User: The target is an EVE domain-containing protein from Alkalicoccus.

Target sequence: MAQQSSSYLLNTNFKYNPEAHEAMLREGKAAAFYSPWKEKIERIQEGDRVFLYQSGTGIVAVGIGSGILDTQEYRGDPEEEYFTPLDQFHILKTPLSAPEMRQAAQSQFMFAQTMIALKQAQSDRLWNYIQENRL

Starting binder sequence: MTTVTLRKILTLRYDGQDVNVYLVTAEHRGKRRYAFSVIRADEPVSEDDLDQVDLDEFVAEELSPEERAKYAAFKAENPEIFAAVENQ

Backbone model:
């Protein structure tokens, strides 16, 4: 059978950069800023699921990697934002909290990471729950 | 070119194993940026895996009360480290 696309939980860095967090939600994109963090965006390929996680709140948005990787100036510094637009972008009607994520995915998450590659089973359970209950 | 340095600042117990907390310093063109990364103690450290972690959230959501107390004491004793991350 064909291999499934990858899936990522991306922490938007809301605690330390709420403006960037808000731009990601407004523009429907996955983004990161300055090395060595911005290069993580390169991992997101066309068709990959992306869950945007807001520190202190939970998953607030979901989308699908567009396959487009682009850069732009950030705070006056050339090419210090890397971003990929997300297709089928949806902001959740109700954020999915950390306890709810653990219950829905039937697994633990180490929220200490900026971008987590999810196992297929985790991703499927989390994605399906969100599609059925939170959009 | 960005120069990345790591300083292990704390070891905590998570899910039956040790994790190391690193202060990450990234320097480019005379500007420094700081972040926390949390890496399992039994894993090699790779720059590709460095994070920008809300350490307060990680501790509150994932660790035991004993480890939360250890973290709180460390934070109280090292305010300059936390200010560096918060004020960038």
């Amino acid at each position: 059978m064909a291999q499934q696309s990858s899936s990522y939980l991306l922490n938007t860095n809301f605690k330390y950069n709420p403006e960037a967090h808000e731009a990601m939600l407004r523009e429907g994109k996955a983004a990161a800023f300055y090395s060595p963090w911005k290069e993580k965006i390169e991992r997101i390929q066309e068709g990959d699921r992306v869950f945007l996680y807001q520190s202190g709140t939970g998953i607030v948005a979901v989308g699908i990697g567009s396959g487009i990787l682009d850069t732009q100036e950030y705070r006056g510094d050339p090419e210090e934002e890397y971003f990929t637009p997300l297709d089928q972008f949806h902001i959740l009607k109700t954020p999915l909290s950390a306890p709810e994520m653990r219950q829905a995915a039937q697994s633990q998450f180490m929220f200490a990471q900026t971008m987590i590659a999810l196992k297929q089973a985790q991703s499927d359970r989390l994605w399906n729950y969100i599609q059925e209950n939170r959009l | 070119m960005t120069t990345v340095t790591l300083r292990k600042i704390l070891t905590l117990r998570y899910d039956g194993q040790d994790v190391n907390v690193y202060l990450v310093t990234a320097e480019h063109r005379g500007k420094r940026r700081y972040a926390f990364s949390v890496i399992r103690a039994d894993e090699p450290v790779s720059e590709d895996d460095l994070d920008q972690v809300d350490l307060d959230e990680f501790v509150a959501e994932e660790l035991s009360p004993e480890e939360r107390a250890k973290y709180a004491a460390f934070k109280a004793e090292n305010p300059e480290i936390f200010a560096a991350v918060e004020n960038q």

All structures and binding effects here are computed, presumably reasonable guesses from a prediction model rather than measurements.

What does Phe36Trp + Glu57Arg do to the binder?

Advisor: The pair is predicted to be harmless but no help, so the starting design stays. Either ring at 36 only grazes the target's Tyr16. Arg57 gives up glutamate's hydrogen bonds to the target's Tyr53, Ser55 and Gly56, merely resting against Gly56. New contacts may compensate, including a salt bridge from binder Glu86 to target Lys15.

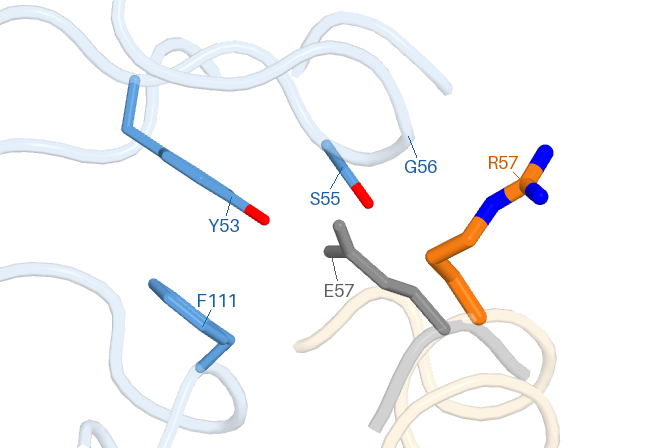
Glu57Arg near Tyr53, Ser55 and Gly56, with the old side chain gray, the new one orange and target residues blue. Here and below, any dashes link polar atoms that lie close in one sampled model; some don't hold up in repeat predictions, and the text doesn't count them.

User: What about Val85Glu, in the binder's third helix?

Advisor: The modelled interface deteriorates sharply. Valine lies against the target's Tyr16, whereas glutamate finds no lasting partner. A charged group probably makes a poor cover for that aromatic ring.

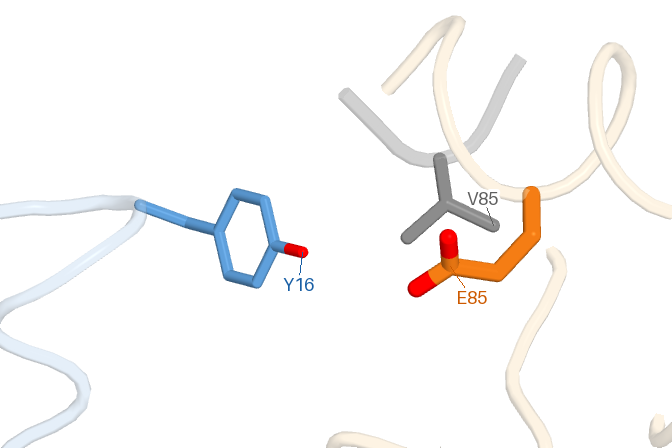
Val85Glu beside the target's Tyr16.

User: And Val38Tyr, on the third strand?

Advisor: It is strongly disfavored by the calculation. Valine touches the target's Met110 and Ala112. Tyrosine keeps only Met110 and the binder's Phe58 loses its own contact there, suggesting that the larger ring crowds this hydrophobic patch.

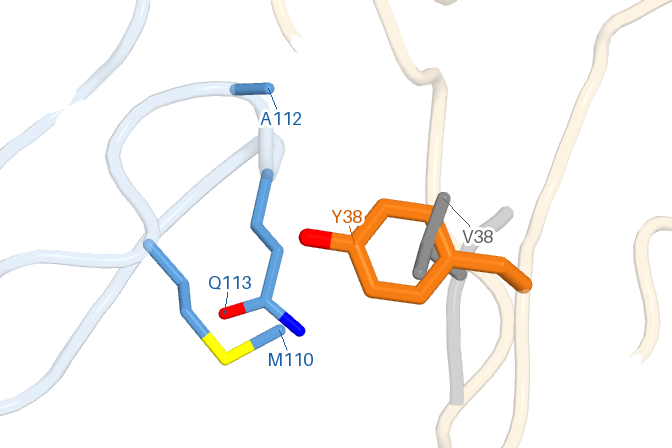
Val38Tyr with the target's Met110, Ala112 and Gln113.

User: How does Arg33Ile, on the same strand, fare?

Advisor: The modelled interface improves, making this the best design so far. Isoleucine gives up arginine's hydrogen bond to the target's Tyr34 and salt bridge to Asp77, but still nestles against Tyr34 and Trp37. A compact hydrophobic side chain seems to suit these rings well enough to outweigh the polar losses.

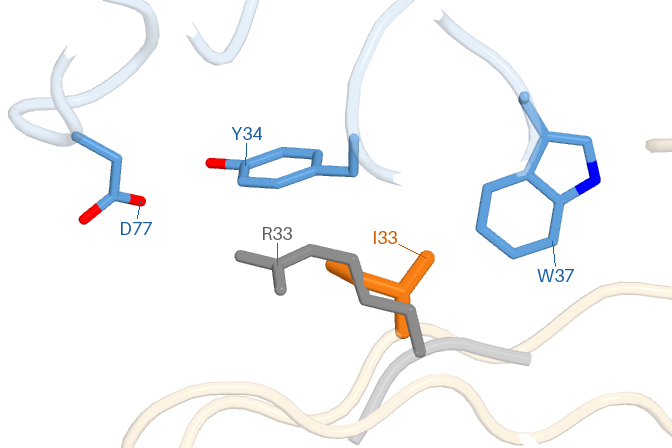
Arg33Ile with the target's Tyr34, Trp37 and Asp77.

User: With Ile33 carried forward, what does Asp54Ala do?

Advisor: It is predicted to be very harmful. Asp54, in the loop before the binder's first helix, forms a salt bridge with the target's Lys15 and a hydrogen bond with Ser55. Alanine can make neither and touches Tyr16 instead. Binder Glu57 also loses its hydrogen bond to target Tyr53.

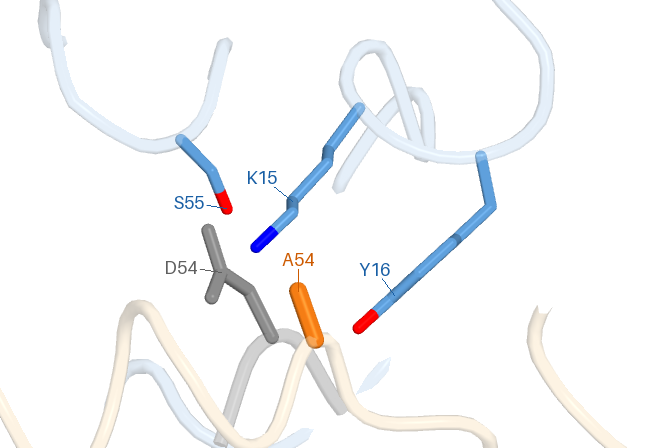
Asp54Ala with the target's Lys15, Tyr16 and Ser55.

User: And Asp54Leu?

Advisor: The calculation heavily disfavors it. Leucine settles against the target's Asn13 and Tyr16, and its backbone hydrogen-bonds to that of Ala112. These gains apparently cannot replace the links to Lys15 and Ser55.

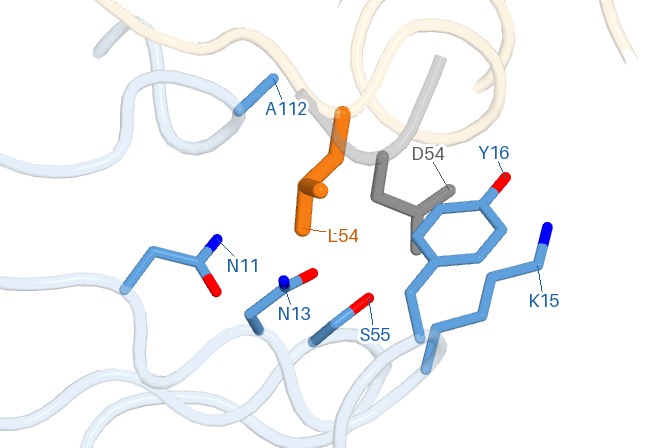
Asp54Leu among the target's Asn13, Lys15, Tyr16, Ser55 and Ala112.

User: What happens with Ile33Val + Asp54Thr?

Advisor: The modelled interface deteriorates badly. Val33 keeps the target's Tyr34 but no longer reaches Trp37. Thr54 touches Lys15 and Tyr16 and makes a backbone bond to Ala112, without the salt bridge or the Ser55 bond. Losing aspartate could explain the result, though the swaps are not separated.

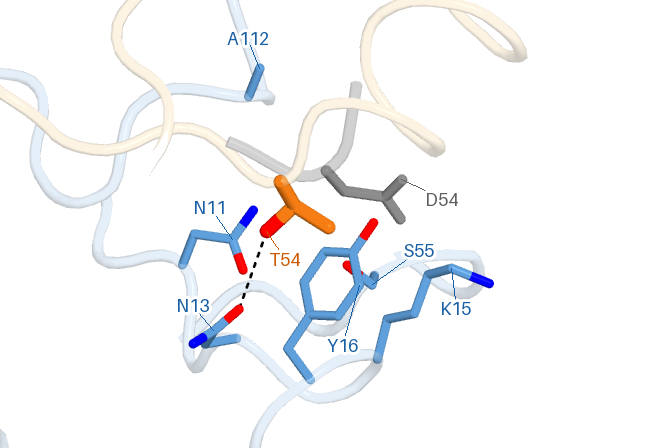
Asp54Thr among the target's Lys15, Tyr16, Ser55 and Ala112.

User: How about Leu50Glu + Gln52Leu, earlier in that loop?

Advisor: Together they are strongly disfavored. Leu50 rests on the target's Pro36 and hydrogen-bonds through its backbone to Lys40, while glutamate only brushes Lys40 and Gln113. Leu52 trades glutamine's contacts with Asn13, Trp37 and Thr114 for Ala112. Binder Asp51 also loses its backbone bond to target Trp37, so the loop seems to be unseated, by either swap or both.

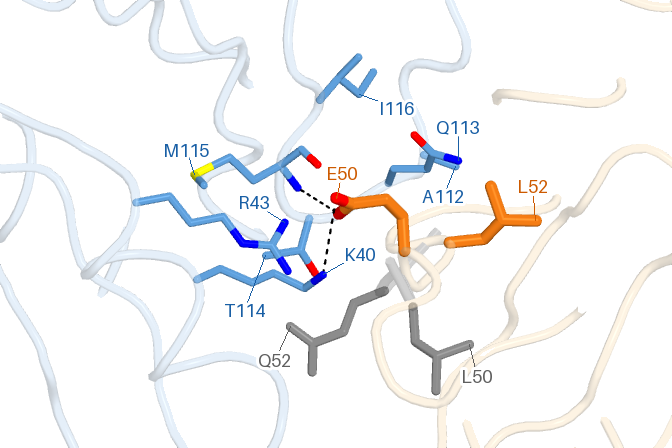
Leu50Glu + Gln52Leu near the target's Lys40, Ala112, Gln113 and Thr114, with the old binder laid onto the new pose.

User: What does Asp56Glu, in the first helix, do?

Advisor: It is predicted to be harmful. Aspartate forms a salt bridge with the target's Lys15, which glutamate scarcely touches. The charge is unchanged, so the extra methylene probably misplaces the carboxylate.

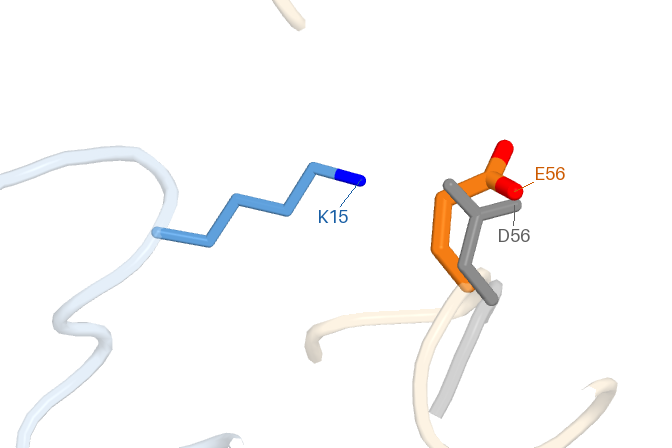
Asp56Glu beside the target's Lys15.

User: And Asp54Leu + Phe58Ile?

Advisor: The modelled interface suffers a large deterioration. Leu54 again exchanges the target's Lys15 and Ser55 for Tyr16, and Ile58 keeps Ala112 but loses phenylalanine's contact with Met110. Since Asp54Leu alone is already very harmful in the predictions, this says little about Ile58.

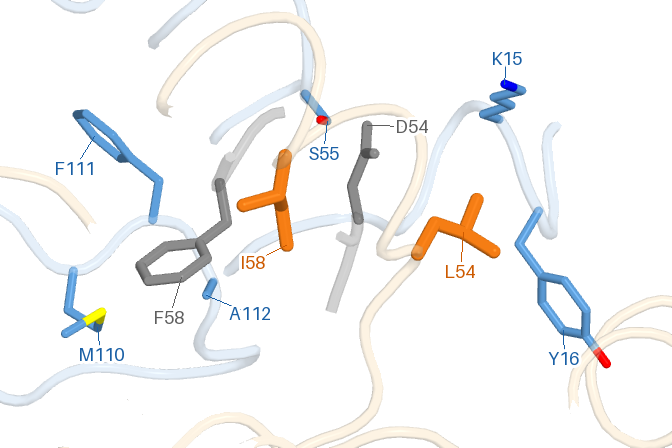
Asp54Leu + Phe58Ile with the target's Lys15, Tyr16, Ser55, Met110 and Ala112.

User: What comes of Ile33Met + Glu57Gln?

Advisor: The calculation disfavors this variant. Met33 touches the target's Tyr34 but not Trp37. Gln57 stays beside Ser55 and Gly56, yet makes none of glutamate's hydrogen bonds. Either loss could matter.

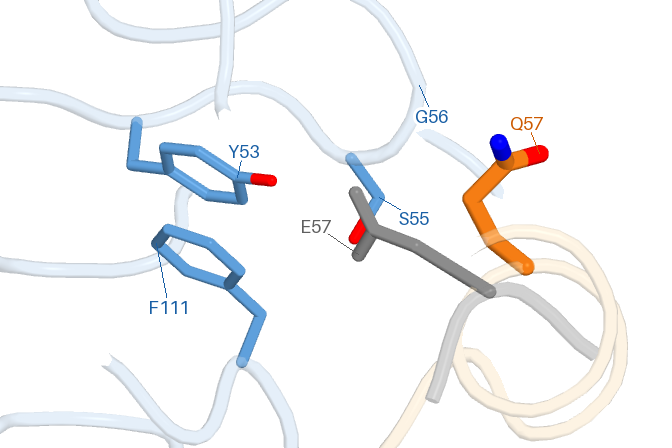
Glu57Gln with the target's Tyr53, Ser55 and Gly56.

User: And Asp54Arg?

Advisor: It is predicted to be severely harmful. The model cannot place the binder reliably, so there are no new contacts to interpret. Plausibly, a positive charge is repelled by the target's Lys15, aspartate's former partner.

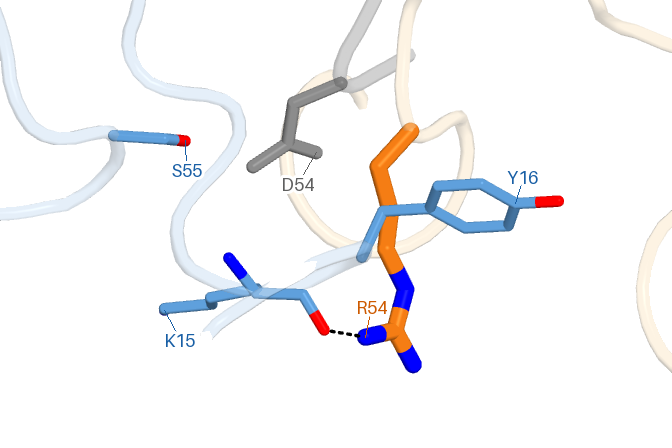
Asp54Arg with the target's Lys15, Tyr16 and Ser55.

User: What about Tyr14Phe + Glu47Arg?

Advisor: The pair is predicted to be helpful and becomes the best design so far. On the first strand, Phe14 leaves tyrosine's contact with the target's Met110 and only skims Phe109. In the binder's loop, Arg47 lies against target Pro36, which glutamate hardly reaches. That added packing may help, but neither swap can be credited alone.

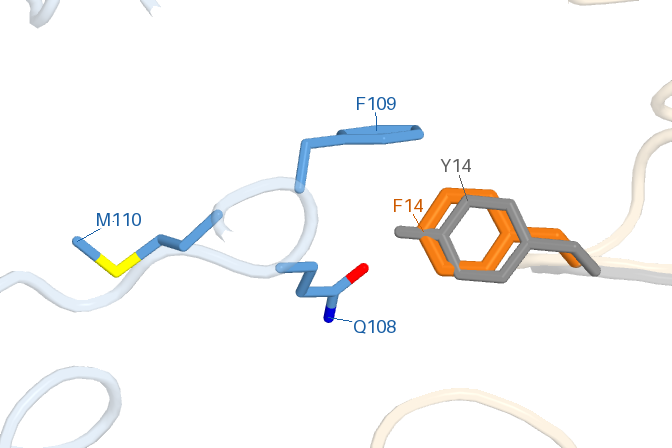
Tyr14Phe near the target's Gln108, Phe109 and Met110.

User: With Ile33, Phe14 and Arg47 in place, what does Val53Ile do?

Advisor: It is predicted to be neutral, and valine stays. Isoleucine keeps the contact with the target's Ala112 and adds Gln113, while binder Glu62 loses touch with target Phe111. This loop position seems to tolerate an extra carbon without profiting from it.

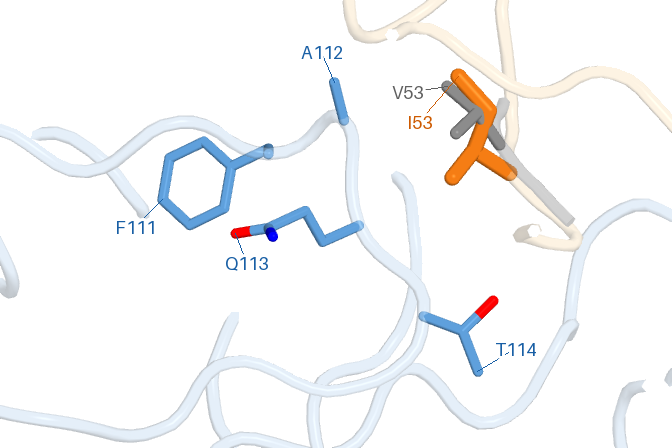
Val53Ile with the target's Phe111, Ala112, Gln113 and Thr114.

User: How does Ile33Tyr + Val38Gly fare?

Advisor: The modelled interface deteriorates greatly. Tyr33 keeps the target's Trp37 but loses Tyr34. Val38 by now only grazes Ala112, and glycine makes a backbone hydrogen bond there. These contacts hardly explain so large a drop. Glycine may loosen the strand, but neither swap is tested alone.

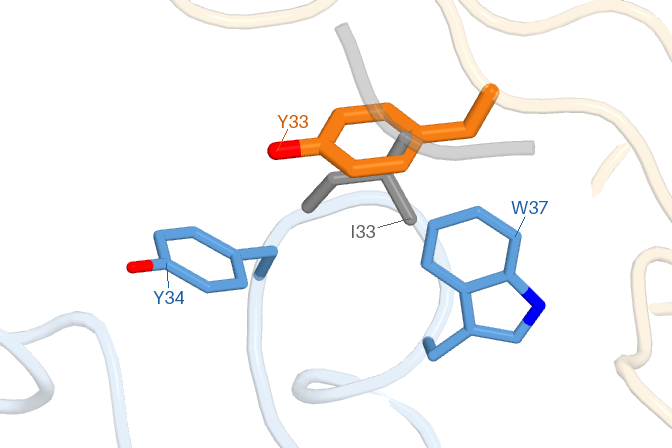
Ile33Tyr with the target's Tyr34 and Trp37.

User: And Glu57Lys?

Advisor: It is disfavored by the calculation. Lysine only rests against the target's Gly56, dropping the hydrogen bonds to Tyr53, Ser55 and Gly56, and binder Asp54 loses its bond to target Ser55 too. Arg57 gives up the same glutamate bonds without a net penalty, but comes with Phe36Trp and new contacts elsewhere, so this network looks useful rather than indispensable.

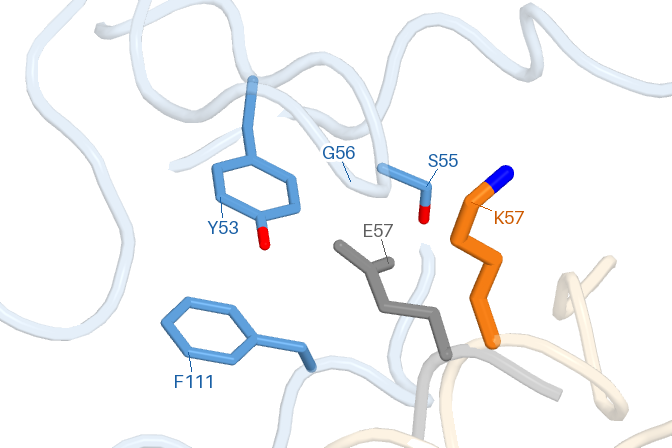
Glu57Lys with the target's Tyr53, Ser55 and Gly56.

User: Which design is best overall?

Advisor: The one carrying Tyr14Phe + Arg33Ile + Glu47Arg. The calculation favors it over the start and models its interface with confidence.

Final binder sequence: MTTVTLRKILTLRFDGQDVNVYLVTAEHRGKRIYAFSVIRADEPVSRDDLDQVDLDEFVAEELSPEERAKYAAFKAENPEIFAAVENQ

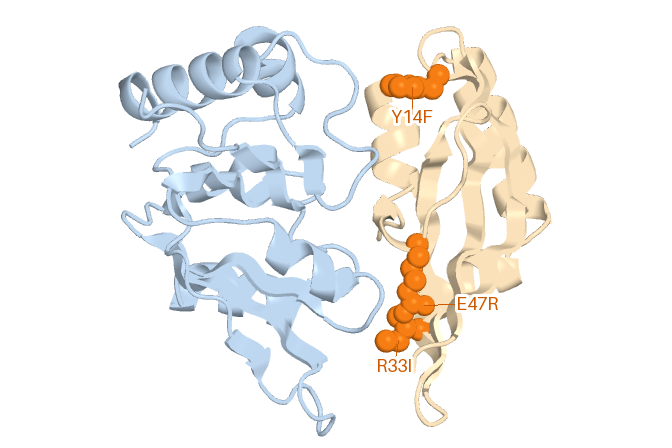
The whole final complex, with the target pale blue, the binder pale orange and side chains that differ from the start as orange spheres.

User: What does this target want from a binder?

Advisor: The predictions favor precisely placed acidic side chains around the target's Lys15 and Ser55. Binder Asp54 is the clearest case, since every variant replacing it is strongly disfavored. Position 56 prefers aspartate to glutamate, and glutamate is the safest choice at 57, where it bonds to the target's Tyr53, Ser55 and Gly56.

They also favor well-fitting hydrophobic side chains: binder Ile33 against the target's Tyr34 and Trp37, Val85 against Tyr16, and valine or isoleucine at 53 against Ala112. The binder's loop from Asp48 to Gln52, with backbone bonds to the target's Trp37, Lys40, Arg43 and Thr114, looks worth preserving. Phe14 and Arg47 are supported only as a pair.

The predictions argue against removing or reversing the charge at binder position 54, lysine at 57, glutamate at 85 and a bulky ring at 38.